# Substitutions in a minibinder against an SgcJ/EcaC family oxidoreductase

The target was an SgcJ/EcaC family oxidoreductase from an unclassified Mesorhizobium, possibly one domain of the protein.

Target sequence: MRLISRPADAGRAFADAWNRHDMDDFGALFSEDANFVNVVGMWWKNRSEIEAAHRATHETMFRDSRLEGVVASIVELSPGVASVHYAWTLTDAAPLISGC

Starting binder: SPLRIKARRFRFVFLGGPRSREVFRALSRDPEVQRLARRLAELASRMAVSDDSAPLEREYDRVLRELFAAERRVAARFQ

Predicted starting complex, target first:
């Protein structure tokens, strides 16, 4: 089952789920063994960790945040596999440092 | 007041075909791919807090090209 039909749509799907703060849809964008490094360098090693972390932050510091971005490049690695580089800006987040 | 975070960058690996899980697993285990991806994450974190990120952006772009080349070499093993 495919989560997204085209590599170019991955960034839009990411931003759309973020901006709806729908962390079920957000987590569904990732494979079970996906990795994610956040804005402060925290490393999440699978879908479950990615979803749980964003569920927590979208209830707090990112609750009112908006993400906008563009696909900067797409490199097809093999049939059905692409590396997508996405550039984004986040606004209206609560201060991250005060939350540490 | 709301926090404004400077533009950040991140990379997806899109998995849209039946062989894509094998390729992704190999990418995830390749030491060169892992090292370059970690380097990109470190650069992105520094860019987020830098007043003058242009030198960091140039280094980021160089490392990104190396990462793409490494990813293509790994993926080539699966045709």
């Amino acid at each position: 089952m495919r989560l997204i039909s085209r590599p170019a749509d991955a960034g839009r799907a990411f931003a759309d789920a973020w901006n709806r703060h729908d962390m079920d849809d957000f987590g569904a964008l990732f494979s079970e063994d996906a990795n994610f490094v956040n804005v402060v360098g925290m490393w999440w090693k699978n879908r479950s960790e990615i979803e749980a972390a964003h569920r927590a932050t979208h209830e707090t510091m990112f609750r009112d945040s908006r993400l906008e971005g563009v696909v900067a490049s797409i490199v097809e690695l093999s049939p059905g596999v692409a590396s997508v580089h996405y550039a984004w800006t986040l606004t209206d987040a609560a201060p991250l440092i005060s939350g540490c | 007041s709301p926090l404004r975070i400077k533009a950040r960058r991140f990379r997806f690996v899109f998995l849209g075909g039946p062989r894509s899980r094998e390729v992704f697993r190999a990418l995830s285990r390749d030491p060169e791919v892992q090292r370059l991806a970690r380097r990109l994450a470190e650069l992105a974190s520094r860019m987020a807090v830098s007043d003058d990120s242009a030198p960091l952006e140039r280094e980021y772009d160089r490392v990104l090209r190396e990462l793409f080349a490494a990813e293509r070499r790994v993926a080539a093993r699966f045709q």

Every structure and binding outcome here was predicted from a modeled interface, and none was measured.

1. The first candidate combined Leu3→Glu and Phe10→Met. Leu3, in a binder loop, had made backbone hydrogen bonds to target Asp92 and Ala93, while Phe10, on the binder's strand, lay against target Phe14, Tyr86 and Trp88. Binding was predicted to improve if both were introduced, and this became the parent sequence. Glu3 kept only a contact with target Pro95, whereas flexible Met10 retained the aromatic neighbors. Neither substitution could be credited alone.

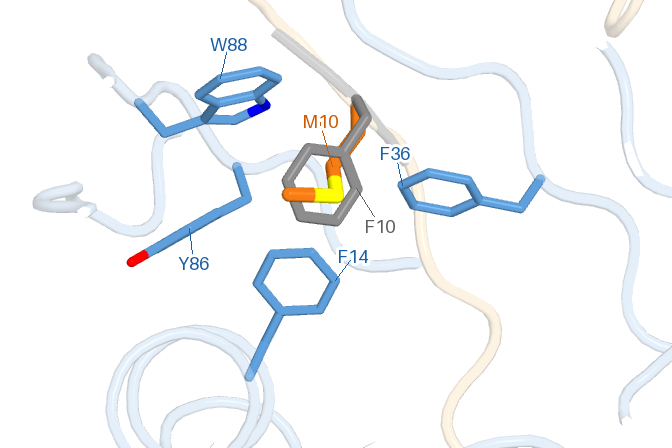
Phe10→Met beside target Phe14, Phe36, Tyr86 and Trp88, with the old side chain gray, the new one orange and target residues blue. The close-ups each come from a single predicted structure, whose polar contacts are dashed; the description keeps to bonds found in a majority of the models.

2. Phe14→Trp, Tyr60→Phe and Leu67→Tyr came together. Binder Phe14 had rested on target Ile4 through Pro7, Tyr60 had hydrogen-bonded to target His85, and Leu67 had no steady partner. With these applied, predicted binding was reduced, and the parent sequence stayed. No reliable pose emerged. Losing the Tyr60 hydroxyl was one possible cause.

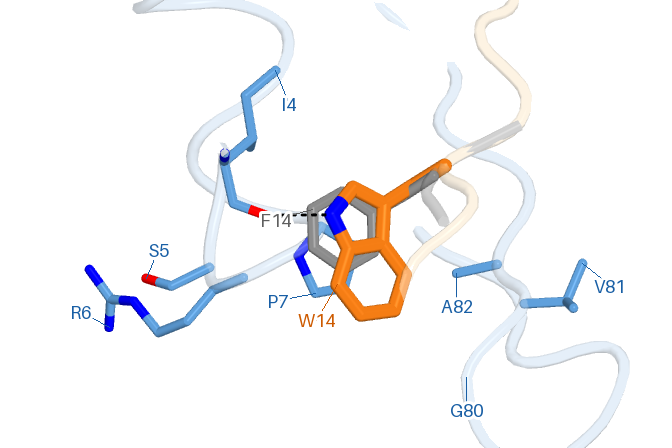
Phe14→Trp beside target Ile4 through Pro7 and Gly80 through Ala82.

3. Phe68→Tyr added a hydroxyl to a binder helix residue that lay against target Val75 and Ser83. The candidate was predicted to be affinity-preserving and was not adopted. Tyr68 kept both contacts and hydrogen-bonded to target Ser73, a bond that perhaps only repaid the cost of displacing water.

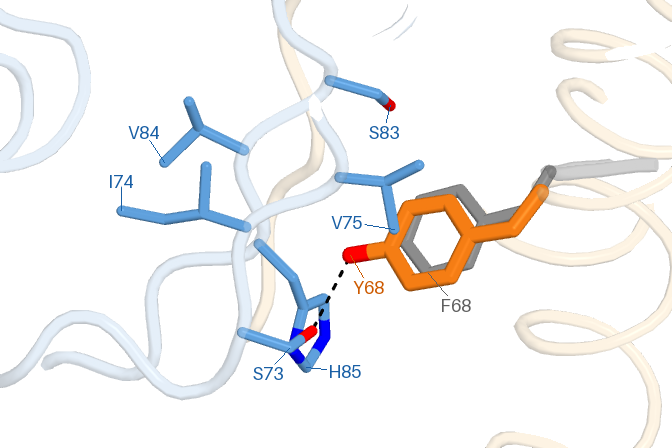
Phe68→Tyr beside target Ser73, Val75 and Ser83.

4. Phe12→Ile replaced a strand residue touching target Ala10, Gly11, Val84 and Tyr86. Binding was expected to stay about the same if it was introduced, so Phe12 remained. Ile12 touched only target Ala10 with its side chain but kept the backbone hydrogen bond to Val84, suggesting that strand pairing mattered more here than the ring.

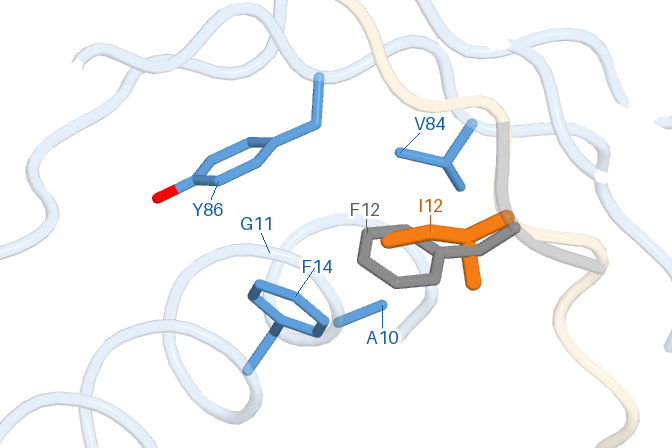
Phe12→Ile beside target Ala10, Gly11, Phe14, Val84 and Tyr86.

5. The next candidate carried Arg4→Asp, Arg8→His and Ala48→Val. Arg4 had grazed target Leu90 and Thr91, Arg8 had touched and backbone-paired with target Trp88, and Ala48 had brushed target Val39. With these applied, predicted binding was enhanced, giving a new parent sequence. His8 kept the Trp88 interactions and also met target Val39, while Asp4 and Val48 made little contact. The compact ring may have fitted better, though its effect was not isolated here.

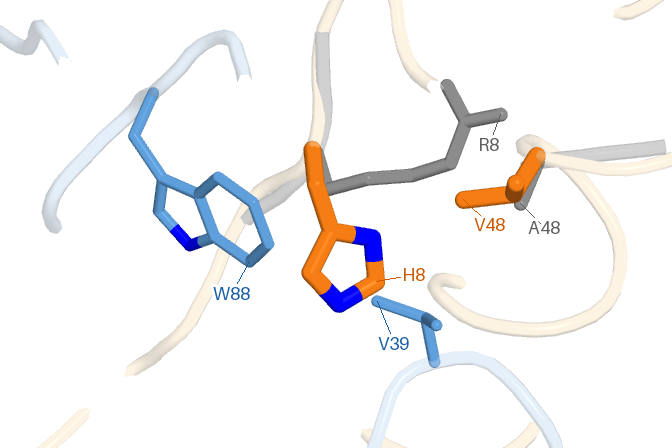
Arg8→His and Ala48→Val with target Val39 and Trp88.

6. Phe14→Trp was paired with Phe68→Tyr. The old rings had rested on target Ile4 through Pro7 and on target Val75 and Ser83, respectively. The pair was predicted to be affinity-preserving and was set aside. Trp14 hydrogen-bonded to the target Ile4 backbone and spread onto Gly80 through Ala82, and Tyr68 again reached target Ser73. The contacts did not explain the lack of gain.

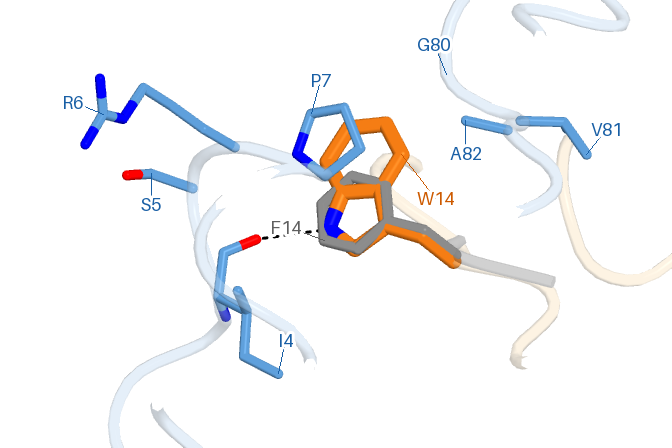
Phe14→Trp with target Ile4 through Pro7 and Gly80 through Ala82.

7. Pro2→Glu altered a loop residue that skimmed target Asp92, and Arg38→Lys a helix residue lying against target Trp43. Binding was predicted to stay about the same if both were introduced, and neither was kept. Glu2 found no steady partner, while Lys38 still met target Trp43, probably because either long, basic side chain could lie along an indole.

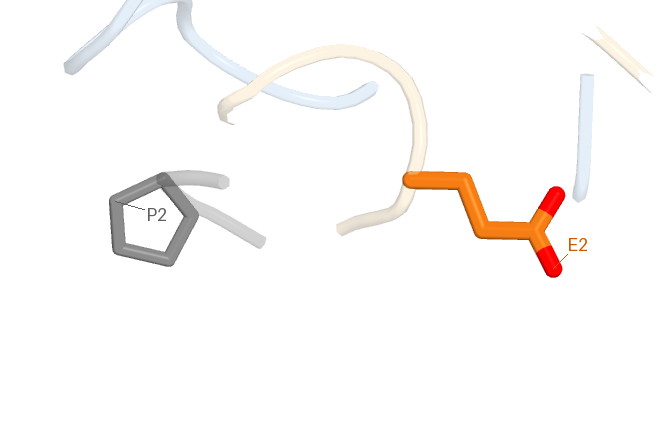
Pro2→Glu, with the old binder laid onto the new pose and no target residue near enough to draw.

8. Met10→Gln, Phe14→Trp and Leu67→Tyr were combined. Met10 had touched target Phe14, Tyr86 and Trp88, binder Phe14 had covered target Ile4 through Pro7, and Leu67 lacked a steady partner. With these applied, computed binding was enhanced, and the candidate became the parent sequence. Gln10 met target Phe36 and kept its backbone bond to Tyr86. Trp14 regained the broad footprint seen in candidate 6, and Tyr67 grazed target Ser83. Credit could not be divided, but tolerance of Trp14 and Tyr67 cast suspicion on Tyr60→Phe in candidate 2.

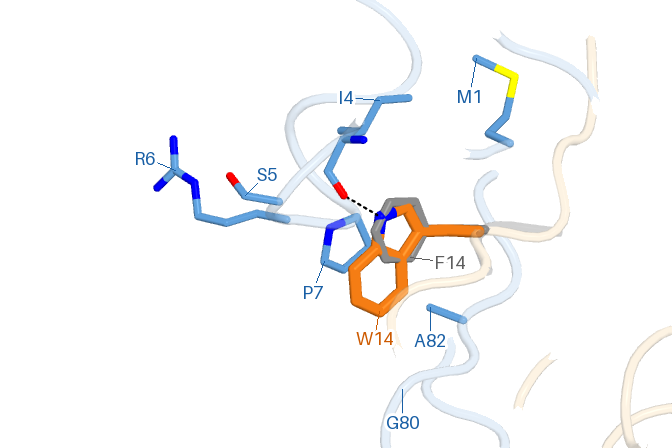
Phe14→Trp with target Met1, Ile4 through Pro7, Gly80 and Ala82.

9. Phe12→Leu removed a ring that now touched target Phe14, Val84 and Tyr86. The candidate was predicted to be affinity-preserving, and the parent sequence was unchanged. Like isoleucine, Leu12 touched target Ala10 and maintained the backbone bond to Val84, again implying that a smaller hydrophobic residue sufficed.

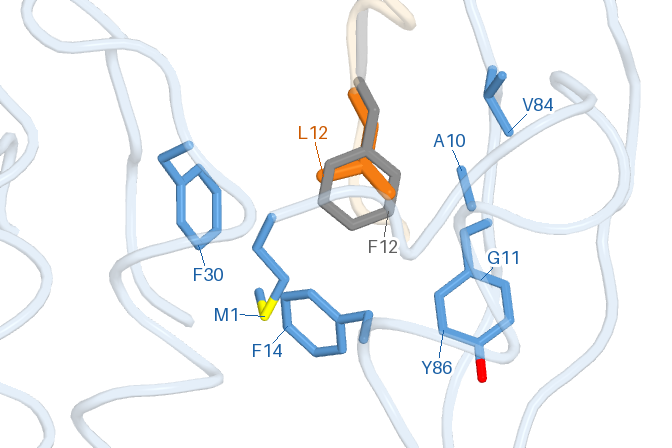
Phe12→Leu among target Ala10, Phe14, Val84 and Tyr86.

10. Trp14→Asp replaced the indole that spanned target Ile4 through Pro7 and Gly80 through Ala82. Binding was predicted to weaken greatly if it was introduced, so Trp14 stayed. Asp14 only brushed target Gly80, the backbone bond to Ala82 vanished, and the binder shifted. A short, charged side chain presumably could not cover this largely nonpolar patch.

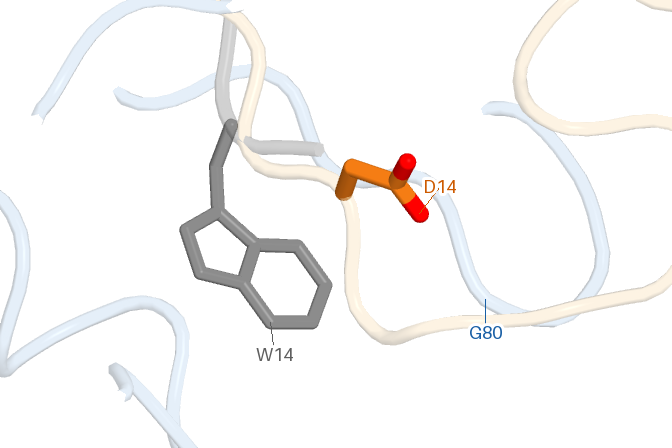
Trp14→Asp near target Gly80, with the old binder laid onto the new pose.

11. Glu3→Gly, Leu27→Tyr and Tyr60→Leu came next. Glu3 had skimmed target Leu90 and Ala93 through Pro95, Leu27 had grazed target Leu77, and Tyr60 had touched and hydrogen-bonded to target His85. With these applied, predicted binding was sharply reduced, and none was retained. The binder had no dependable pose. As in candidate 2, Tyr60 had been removed, which suggested a role for it without isolating one.

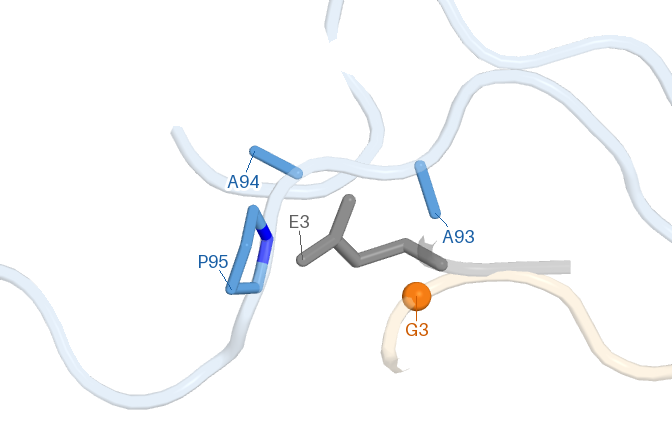
Glu3→Gly beside target Ala93, Ala94 and Pro95.

12. This candidate carried Trp14→Ser, Leu15→Ile and Arg38→Tyr. Trp14 had covered the patch around target Pro7 and Ala82, Leu15 had lightly touched target Arg2, Ser31, Gly80 and Val81, and Arg38 had leaned on target Trp43. The set was predicted to be affinity-lowering and was dropped. Tyr38 met target Gly41 and Trp43, but Ser14 and Ile15 made only glancing contacts. The binder shifted and Phe12 lost its backbone bond to target Val84, plausibly because serine left the indole's space unfilled.

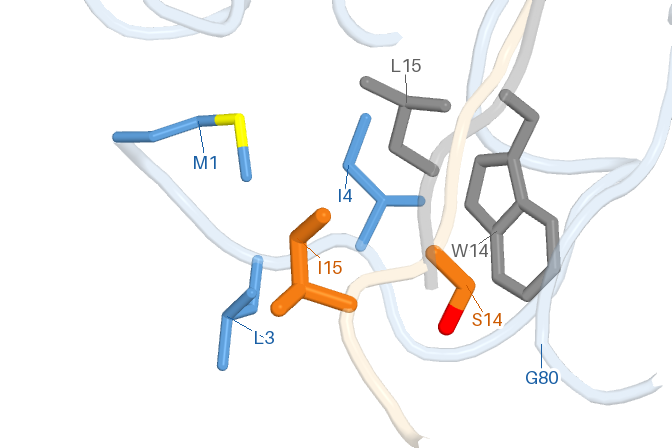
Trp14→Ser and Leu15→Ile near target Met1, Leu3, Ile4 and Gly80, with the old binder laid onto the new pose.

13. Gln10→Leu accompanied Gly17→His. Gln10 had touched target Phe36 and paired with the Tyr86 backbone, while Gly17, in the loop after the strand, had bonded to the target Gly80 backbone. Binding was predicted to weaken greatly if both were introduced, and the parent sequence stood. No credible pose was found. Since position 10 had accepted hydrophobic residues before, the loss of glycine's conformational freedom was a plausible cause, though leucine's branching might also have interfered.

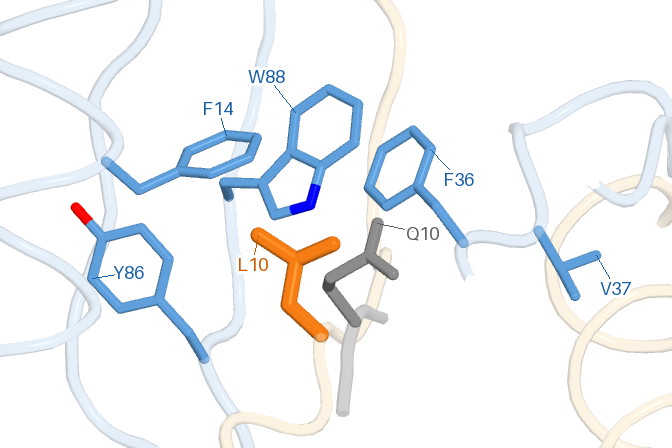
Gln10→Leu among target Phe14, Phe36, Val37, Tyr86 and Trp88.

14. Ile5→Leu was combined with Gly17→Ser. Ile5 had nestled against target Val39, Trp88 and Leu90 and backbone-paired with Leu90, and Gly17 had bonded to target Gly80. With these applied, predicted binding was reduced, and both were discarded. Leu5 touched target Thr89 instead, and Ser17 merely grazed Gly80. Backbone bonds were thus lost at both ends of the strand, perhaps because it favored a β-branched residue at its start and glycine just beyond its end.

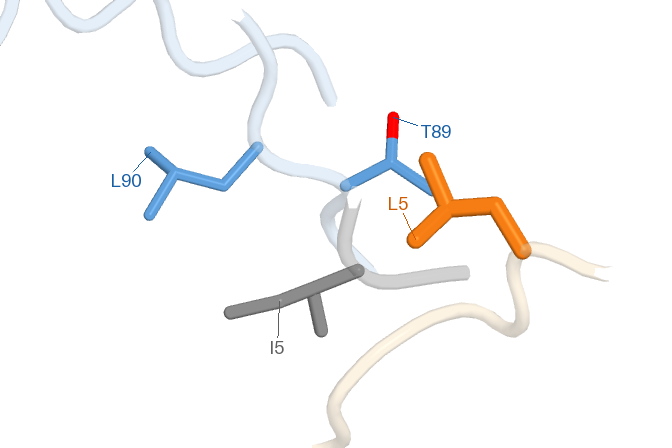
Ile5→Leu near target Thr89 and Leu90, with the old binder laid onto the new pose.

15. Phe24→Tyr modified a ring in the binder's first helix that rested against target Asp33 and Ala34. The candidate was predicted to be affinity-enhancing and became the parent sequence. Tyr24 preserved those contacts and added a hydrogen bond to the target Asn35 backbone. The hydroxyl probably helped by finding a polar partner without displacing the ring.

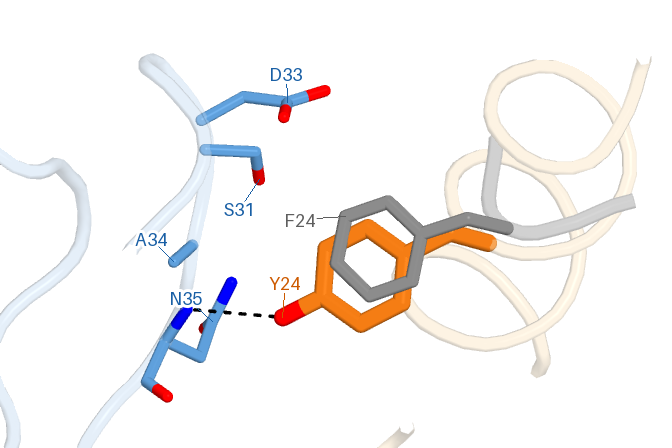
Phe24→Tyr beside target Ser31, Asp33, Ala34 and Asn35.

16. Glu3→Leu, Ile5→Gly and Lys6→Arg clustered near the binder's N-terminus. Glu3 had touched target Ala93 and Pro95, Ile5 had sat against target Val39, Trp88 and Leu90, and Lys6 had skimmed target Trp88 and Thr89. Binding was expected to weaken if they were introduced, and they were not kept. Leu3 and Arg6 made only light contacts. Gly5 retained the backbone bond to target Leu90 but offered no side chain, and binder Ala7 lost its bonds to target Trp88 and Thr89, suggesting a loosened strand.

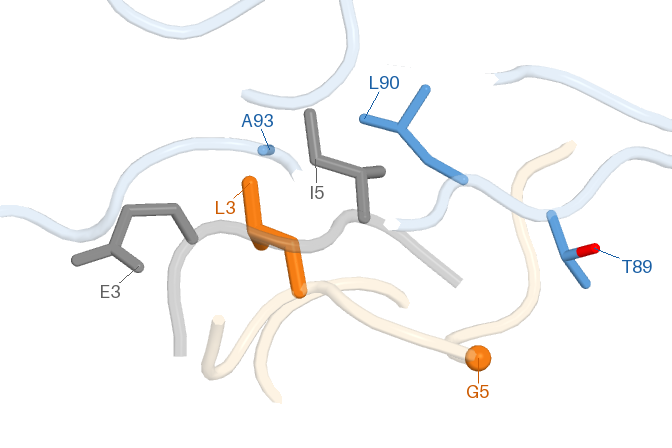
Ile5→Gly and Glu3→Leu near target Thr89, Leu90 and Ala93, with the old binder laid onto the new pose.

17. Glu3→Leu reappeared with Ala7→Ile and Trp14→Pro. Glu3 had met target Ala93 and Pro95, Ala7 had backbone bonds to target Trp88 and Thr89, and Trp14 had covered its broad patch while pairing with target Ala82. With these applied, predicted binding was sharply reduced, leaving the parent sequence in place. The pose moved, Leu3 and Ile7 made only glancing contacts, and Pro14 touched just target Ala82. Proline lacks both an aromatic surface and a backbone NH, so it likely contributed.

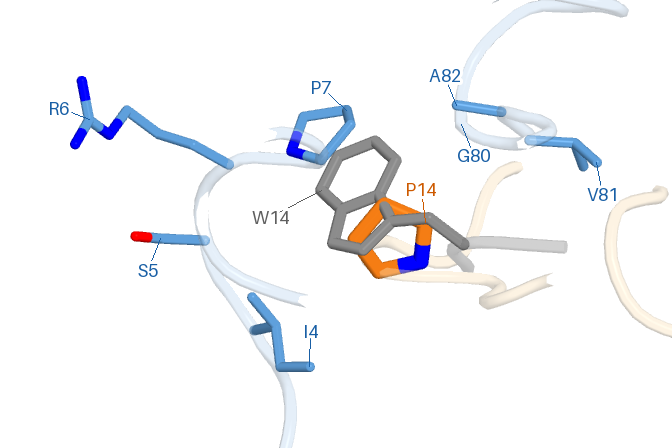
Trp14→Pro beside target Ile4 through Pro7 and Gly80 through Ala82.

18. Ser28→Leu enlarged a residue in the first helix that had scarcely reached target Asn35. The candidate was predicted to be affinity-enhancing and was adopted as the parent sequence. Leu28 settled against target Asn35, although binder Tyr24 lost contact with target Asp33. Leucine's longer reach and preference for helices may both have helped.

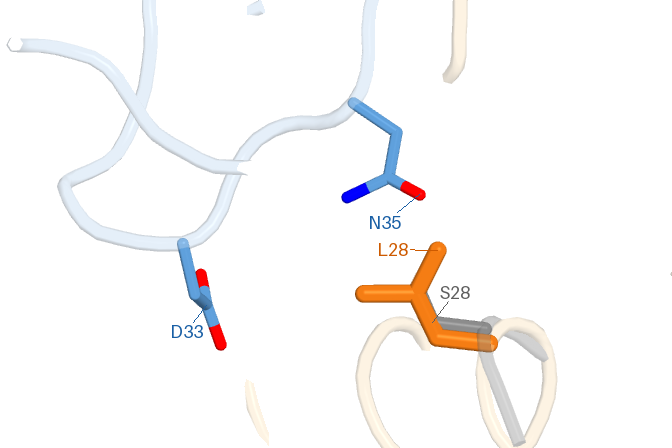
Ser28→Leu beside target Asp33 and Asn35.

19. His8→Arg restored the starting residue where histidine touched target Val39 and Trp88. Binding was predicted to weaken if it was introduced, so His8 stayed. Arg8 kept its Trp88 interactions but missed target Val39, and binder Ala7 lost its bond to target Thr89. This isolated reversal supported the inference that the compact ring had contributed to candidate 5.

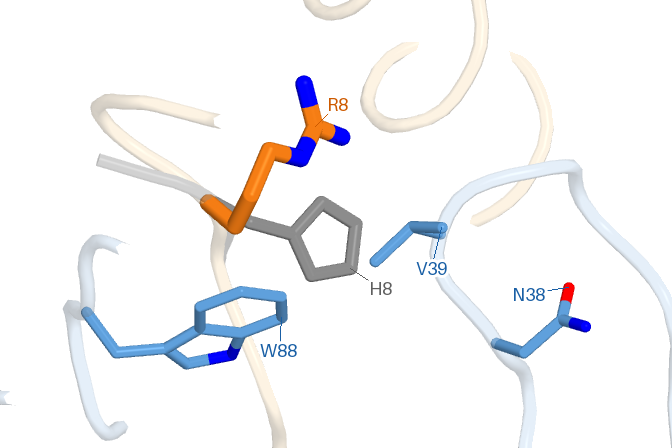
His8→Arg beside target Asn38, Val39 and Trp88.

Candidate 18 was the best overall, with a confidently modeled interface and much better predicted binding than the starting binder. It carried Leu3→Glu, Arg4→Asp, Arg8→His, Phe10→Gln, Phe14→Trp, Phe24→Tyr, Ser28→Leu, Ala48→Val and Leu67→Tyr.

Final binder: SPEDIKAHRQRFVWLGGPRSREVYRALLRDPEVQRLARRLAELASRMVVSDDSAPLEREYDRVLREYFAAERRVAARFQ

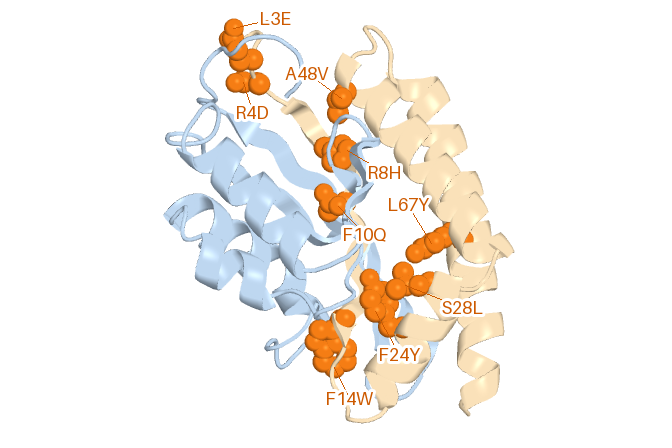
The final complex, with the target pale blue, the binder pale orange and side chains that differ from the start as orange spheres.

The predictions favored a binder strand paired along target Ala82, Val84, Tyr86, Trp88 and Leu90. On that strand, they favored a large aromatic residue at position 14 and histidine over arginine at position 8. Isoleucine at position 5 appeared to suit target Val39, Trp88 and Leu90, though it was never varied alone. Position 12 accepted phenylalanine, isoleucine or leucine. Position 10 accommodated phenylalanine, methionine or glutamine, the last hydrogen-bonding to target Val37 and Trp88 in the final model.

In the binder's helices, the predictions favored Tyr24 and Leu28 beside target Asn35, while Phe68 gained nothing from a hydroxyl. They argued most directly against aspartate at position 14. On the weaker evidence of combined substitutions, they also argued against serine or proline there, and against giving up Ile5, Gly17 or the Tyr60 that lay against target His85.